Engineer: The target is an HTH crp-type domain-containing protein from Acinetobacter.

Target sequence: MAAHADLSTFYKREVYEVLKRVFKNISDYKIQSILENSNIKKYQKNDLILSQENSSDALYILLDGIIQIGYLSPSGRFHAFSYYSEKHLINLLPCLNSQAIDYDYYAFNQVRILQIPKAVFIEEISHSNALKQDVLDILSLRMHYLIQQVKFLQVANLHQKVCKILLDLSMQYGEAHALGTEIRLKISQHDLADLLSSSRQTINKEIKILAQQGVVFWQYENIIIKNKDYLSKQILLI

Starting minibinder: MPLAQAKRNLLYAKGLFKLEMKGVAPGPGDEQGKKIVAELQRDFPILAHALRAQVPKEDLKEFNEKVREIMKEIQ

Folding the sequences together gives this model.
Amino acid sequence: MAAHADLSTFYKREVYEVLKRVFKNISDYKIQSILENSNIKKYQKNDLILSQENSSDALYILLDGIIQIGYLSPSGRFHAFSYYSEKHLINLLPCLNSQAIDYDYYAFNQVRILQIPKAVFIEEISHSNALKQDVLDILSLRMHYLIQQVKFLQVANLHQKVCKILLDLSMQYGEAHALGTEIRLKISQHDLADLLSSSRQTINKEIKILAQQGVVFWQYENIIIKNKDYLSKQILLI
Amino acid sequence: MPLAQAKRNLLYAKGLFKLEMKGVAPGPGDEQGKKIVAELQRDFPILAHALRAQVPKEDLKEFNEKVREIMKEIQ
């Protein structure tokens, strides 16, 4: 691999390092093969990235930015049920299962993704036990995490669910702030309600209680977690 | 939990099974992959049961059909 001497080579080195982070055992040769057959795509806030109609043609690695995943409700409103951030491998399951998705991916802010054609990825897995193992490890960890999350949902009340998601946001999107931890994911309380399958009114009441207790500051989409220990303690009793 | 999210969560089992059983990258002794598939066959009913509790009542028929489809495929 000779080609890291200029600015375009620097961009390829950035993507190279992301691939090594996503696939722990990938060889340099496989990285180069993927890069040669893949494209970097850029999106602006609210751009449609992946739809139900084209869901199985490619995998993606999120290079930077945030993607929201959801669906258009019968009322015409978009309901996001998940958010993904940098270095996340996306659309893996539909490609492995050769199935269309029932949901859409939108850019939540400015997004860059590496688009890897399904055929390229499947070919690379077919010739690399190391890459196959990395994919198996990713899926196994995601399934384990999913089982733990669903167990939590079976026993948690709404207060605990709100505390858990605020804590998770602080861990995934937190940034140091004079008053605590500022959340870089700029969501509204309505967005939080969508994530928890609740109403905005119900979520607002929970957030007001936490704010009165000095746990969180939330005005519009500006969120600061002021007391992470409180959040942690609420979910330890599960 | 929205039905689309619940169905997406079920696909982990199918993806793991296809990857190992379809021989996408056949190996001379992928023992860790075989262990993952065995754990999957044991754990999928547990996952399906737990997810079912999160699915709205009006969506349960379609959810249960998807569970049965995947169960047939991974056995």

Analyst: Every structure and every effect on binding here is computed, not measured.

Engineer: Consider the binder mutations M1T and D30S. Do they raise, lower, or preserve predicted binding?

Analyst: They lower it. Both sit in loops, where M1 grazes target L153 and S197, and D30 grazes target K132. The variant cannot be placed reliably on the target, and such faint contacts don't explain the loss.

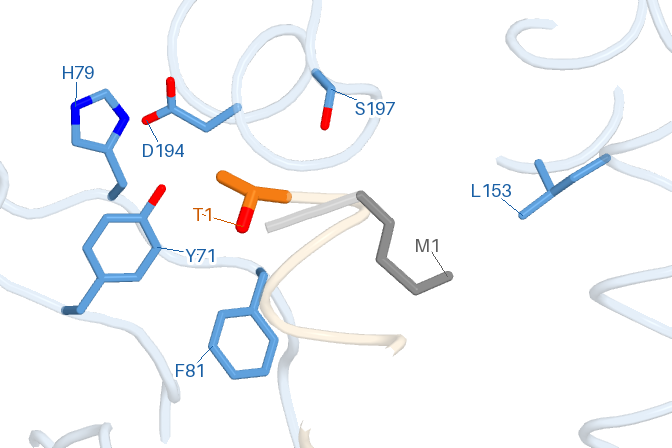
M1T overlaid on the earlier pose near target L153 and S197, with the old side chain gray, the new one orange and target residues blue. The close-ups each come from a single predicted structure, whose polar contacts are dashed; a bond that most other predictions lack is treated as absent in the text.

Engineer: Verdict on M1F with Q32Y?

Analyst: Predicted to be detrimental. Q32, on the binder's second helix, rests against target Q133 and hydrogen-bonds to it. A bulky tyrosine may not reproduce that pairing of amides, but the variant's pose is uncertain and M1F could also contribute.

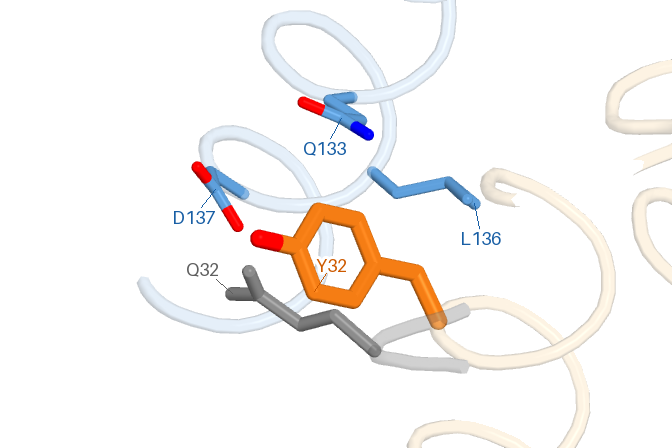
Q32Y with target Q133, L136 and D137.

Engineer: What's the expected effect of L11F plus L40K on binding?

Analyst: Negative. L11, on the binder's first helix, lies against target L93, with a backbone hydrogen bond to N97. L40, on the second, meets target M143. No dependable pose emerges. Phenylalanine may crowd the first site, or lysine may bring a charge into the nonpolar second one.

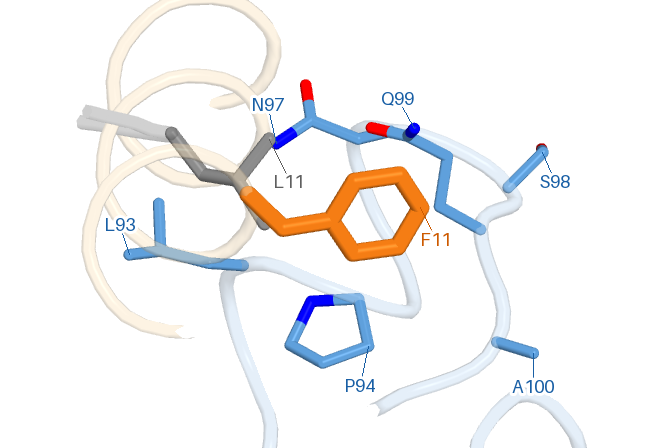
L11F overlaid on the earlier pose, near target L93, N97 and Q99.

Engineer: Is the L47I variant a stronger binder than the incumbent?

Analyst: No, it is predicted to be weaker. L47, on the second helix, nestles against target L146 and I147. Isoleucine is also hydrophobic but branches nearer the backbone, so shape probably matters here, though there is no trustworthy pose to show how.

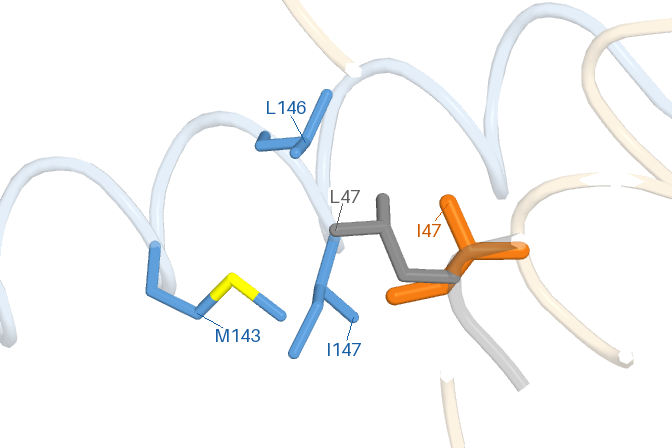
L47I with target M143, L146 and I147.

Engineer: Does the variant with L11I and V24T lose affinity?

Analyst: Yes, predicted affinity is lost, and its placement is unclear. On the first helix, L11 contacts target L93 and V24 contacts target I125. Isoleucine changes the shape at one contact and threonine adds a hydroxyl at the other. Either could be responsible.

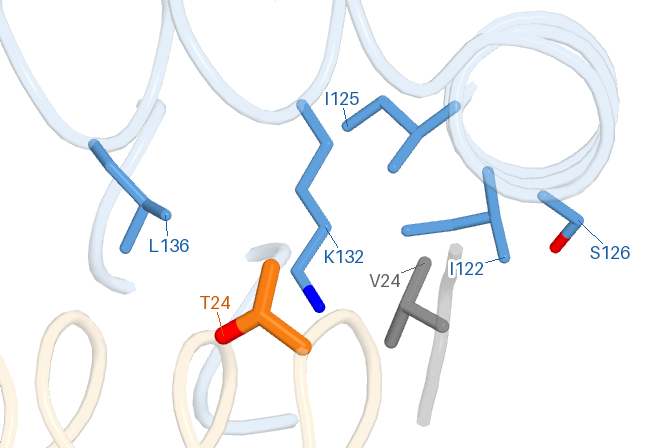
V24T overlaid on the earlier pose, near target I125, K132 and L136.

Engineer: Consider A4Y with P26S. Does the pair raise, lower, or preserve binding?

Analyst: It lowers modelled binding. A4, on the first helix, sits against target D102, where a tyrosine may not fit. Loop residue P26 only brushes target S126, N129 and K132, but serine could loosen that loop. Without a settled pose, both ideas remain inferences.

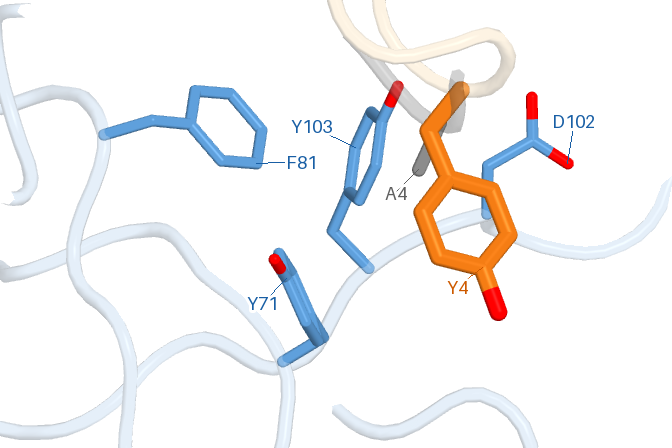
A4Y with target Y71, F81, D102 and Y103.

Engineer: Verdict on L51E?

Analyst: Detrimental, by the prediction. L51, on the second helix, makes a hydrophobic contact with target V150. The variant has no clear binding arrangement, plausibly because valine offers nothing to compensate a carboxylate for losing its surrounding water.

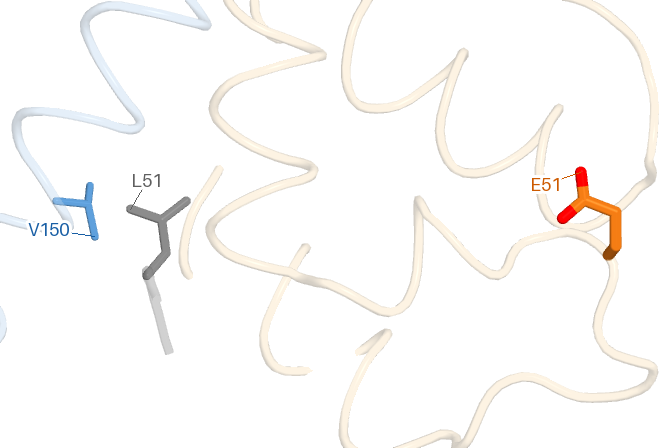
L51E overlaid on the earlier pose, beside target V150.

Engineer: How do R8E and Q32E affect computed binding?

Analyst: Negatively. R8, on the first helix, lies against target Y84 and Y103 and hydrogen-bonds to Y84. Glutamate shortens it and reverses its charge, while Q32E puts a charge on the partner of target Q133. The pose is unresolved, and the effects can't be separated.

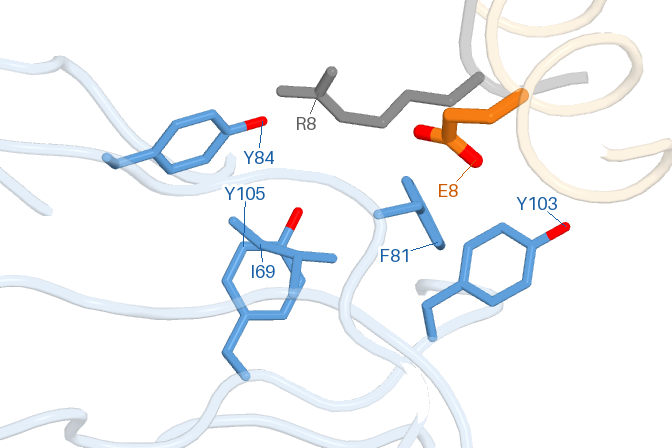
R8E with target F81, Y84 and Y103.

Engineer: Is the variant with L16E and L40I stronger than the incumbent?

Analyst: No, it is expected to bind more weakly, so the starting design remains the incumbent. L16, on the first helix, sits among target L136, L139 and M143, and binder L40 also meets M143. Burying a charge there is probably costly, although the pose is doubtful and L40I may share the blame.

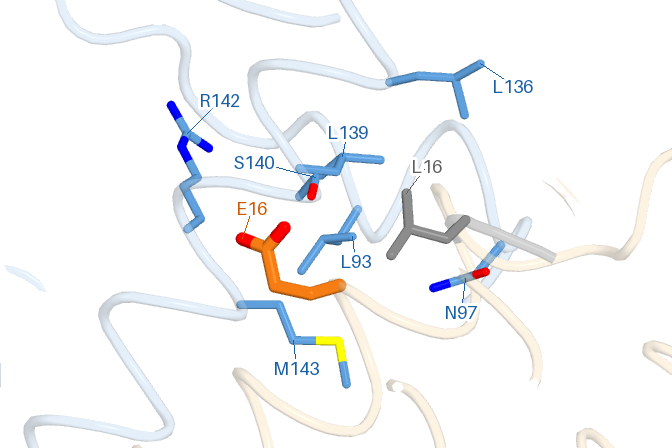
L16E overlaid on the earlier pose, near target L136, L139 and M143.

Engineer: Does the variant with L11D and G23L lose affinity?

Analyst: No, it makes a large predicted gain and becomes the incumbent. G23, on the first helix, has no lasting contact, whereas leucine there reaches target L136. D11 gives up the contacts L11 has with target L93 and N97.

The binder also shifts. Its A13 now meets target M143, and its L19 meets target L93 and L96. Binder K7 loses its salt bridge to target D102, K14 its packing against target N97, and K18 its hydrogen bond to that residue's backbone. Added hydrophobic packing may outweigh those losses, but neither mutation can take the credit alone.

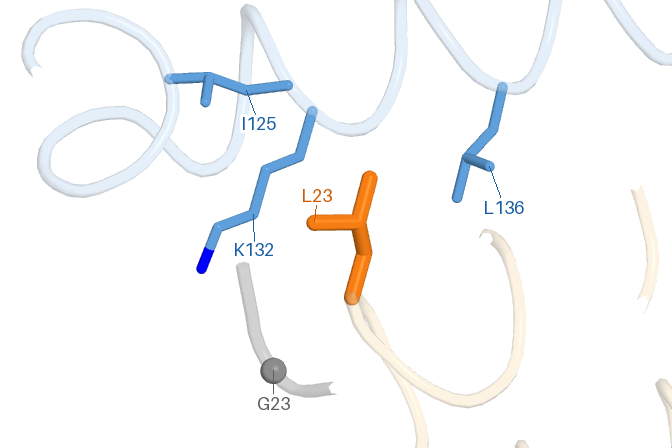
G23L with target I125, K132 and L136.

Engineer: Consider L23F and L47K on that background. Do they raise, lower, or preserve binding?

Analyst: They lower predicted binding sharply. In the incumbent, L23 touches target L136, and L47 lies against target M143, L146 and I147. The variant finds no convincing pose. Lysine seems ill suited to that greasy patch, and phenylalanine may be too bulky at position 23.

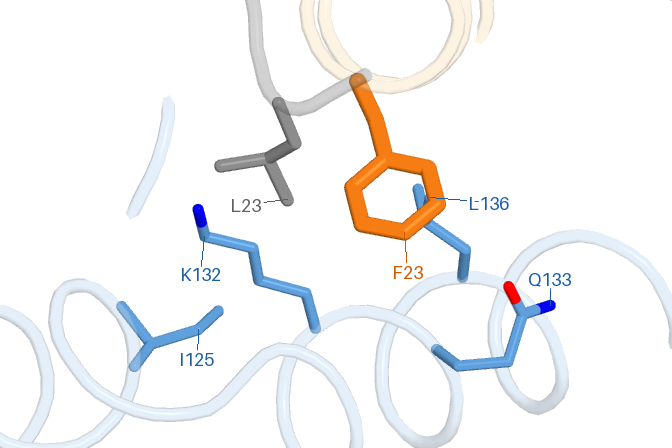
L23F overlaid on the earlier pose, near target I125, K132 and L136.

Engineer: Verdict on R8S with G27D?

Analyst: Predicted to be beneficial, and both are carried forward. Serine keeps arginine's contact with target Y103 but drops the packing against F81 and the hydrogen bond to Y84. Binder loop position 27 has no stable contact before or after in this round, and binder D11 now lies near the like charge of target D102. These contacts don't explain the gain.

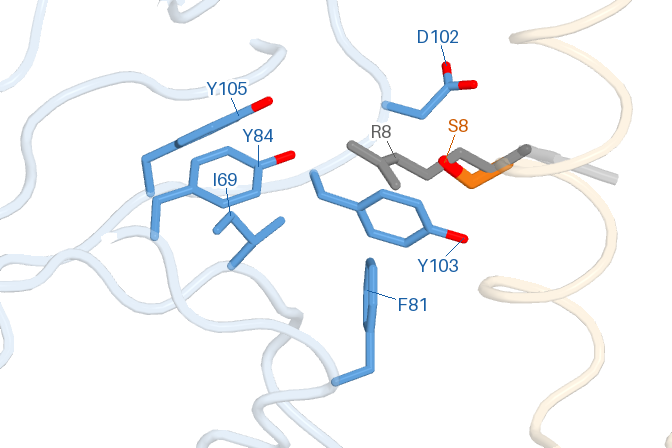
R8S with target F81, Y84, D102 and Y103.

Engineer: What's the modelled effect of A4T plus L40F?

Analyst: Negative. Binder position 4 trades a backbone hydrogen bond to target Y103 for packing against D102, and F40 fails to keep leucine's contact with target M143. Binder Q5 also loses a backbone hydrogen bond to target Y103, while binder D43 and L47 come away from target I147. The larger side chains may disturb how both helices sit.

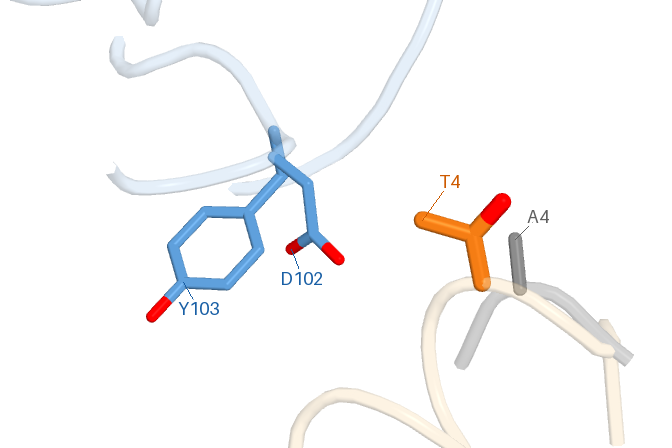
A4T with target D102 and Y103.

Engineer: Is the E20A variant a stronger binder than the incumbent?

Analyst: Yes, it is predicted to be stronger, and it takes over. E20, on the first helix, skims target L136 and S140, and alanine just skims L136 and L139. More changes elsewhere: binder L16 gains packing against target L93 and R142, and binder D11 gains a backbone hydrogen bond to target Q99. Binder P2 leaves target Y71, and binder Y12 loses its packing and hydrogen bond with target L139. Removing a charge beside hydrophobic residues may let the helix settle more favorably.

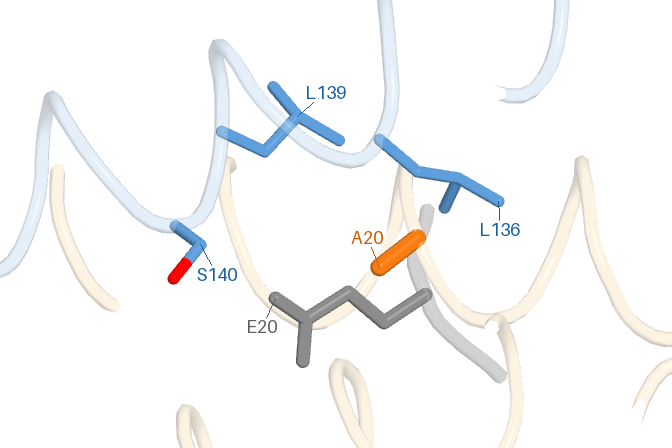
E20A with target L136, L139 and S140.

Engineer: Does the Q32N variant lose affinity?

Analyst: No, predicted affinity is about the same, and the incumbent stays. Binder Q32 by now only brushes target Q133. The shorter asparagine hydrogen-bonds to target Q133 and D137, and binder I36 gains contact with target S140. The new bonds may do little more than replace bonds to water.

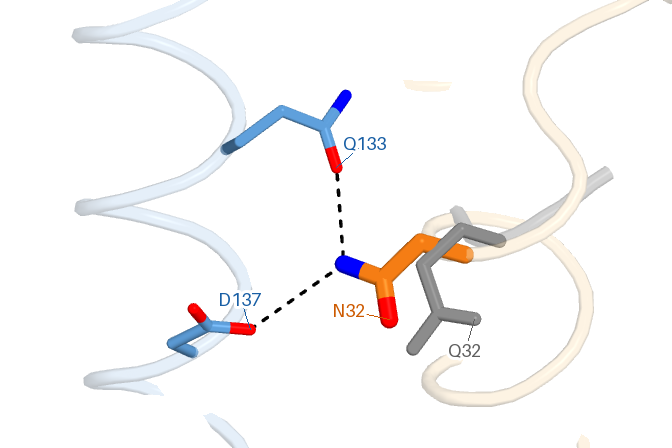
Q32N with target Q133 and D137.

Engineer: Which design ranks best overall?

Analyst: The one carrying R8S, L11D, E20A, G23L and G27D. It is predicted to bind far better than the start, with a confidently modelled interface.

Its sequence: MPLAQAKSNLDYAKGLFKLAMKLVAPDPGDEQGKKIVAELQRDFPILAHALRAQVPKEDLKEFNEKVREIMKEIQ

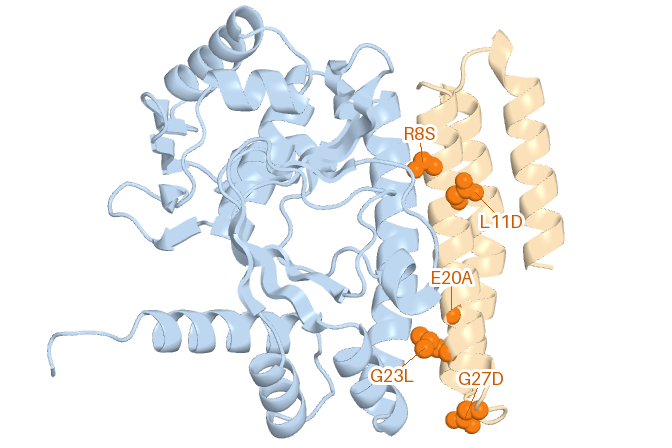
The whole final complex, with the target pale blue, the binder pale orange and side chains that differ from the start as orange spheres.

Engineer: What does this target want from a binder?

Analyst: The predictions favor two helices laying nonpolar side chains across the target's hydrophobic helical surface. On the binder's first helix, Y12, A13, L16 and L19 together cover target L93, L96, L139, M143 and L146, while binder L23 and V24 extend the patch to target L136. On the second, I36, L40, L47 and L51 follow the target from L136 through M143 and I147 to V150. Single mutations give the clearest guidance: leucine over isoleucine at binder position 47, leucine over glutamate at 51, and alanine over glutamate at 20.

Polar side chains suit the rim. In the final model, binder S8 hydrogen-bonds to target D102, and binder D27 and D30 form salt bridges with target K132. However, S8 and D27 are favored only as a pair, as are D11 and L23, and extra hydrogen bonds at binder position 32 bring no clear benefit.

The predictions argue against charges facing the hydrophobic patch, directly at binder positions 20 and 51, and more tentatively at 16 and 47. Aromatic replacements at 4, 11, 23, 32 and 40 also appear only in variants predicted to be weaker, though each comes with a second mutation.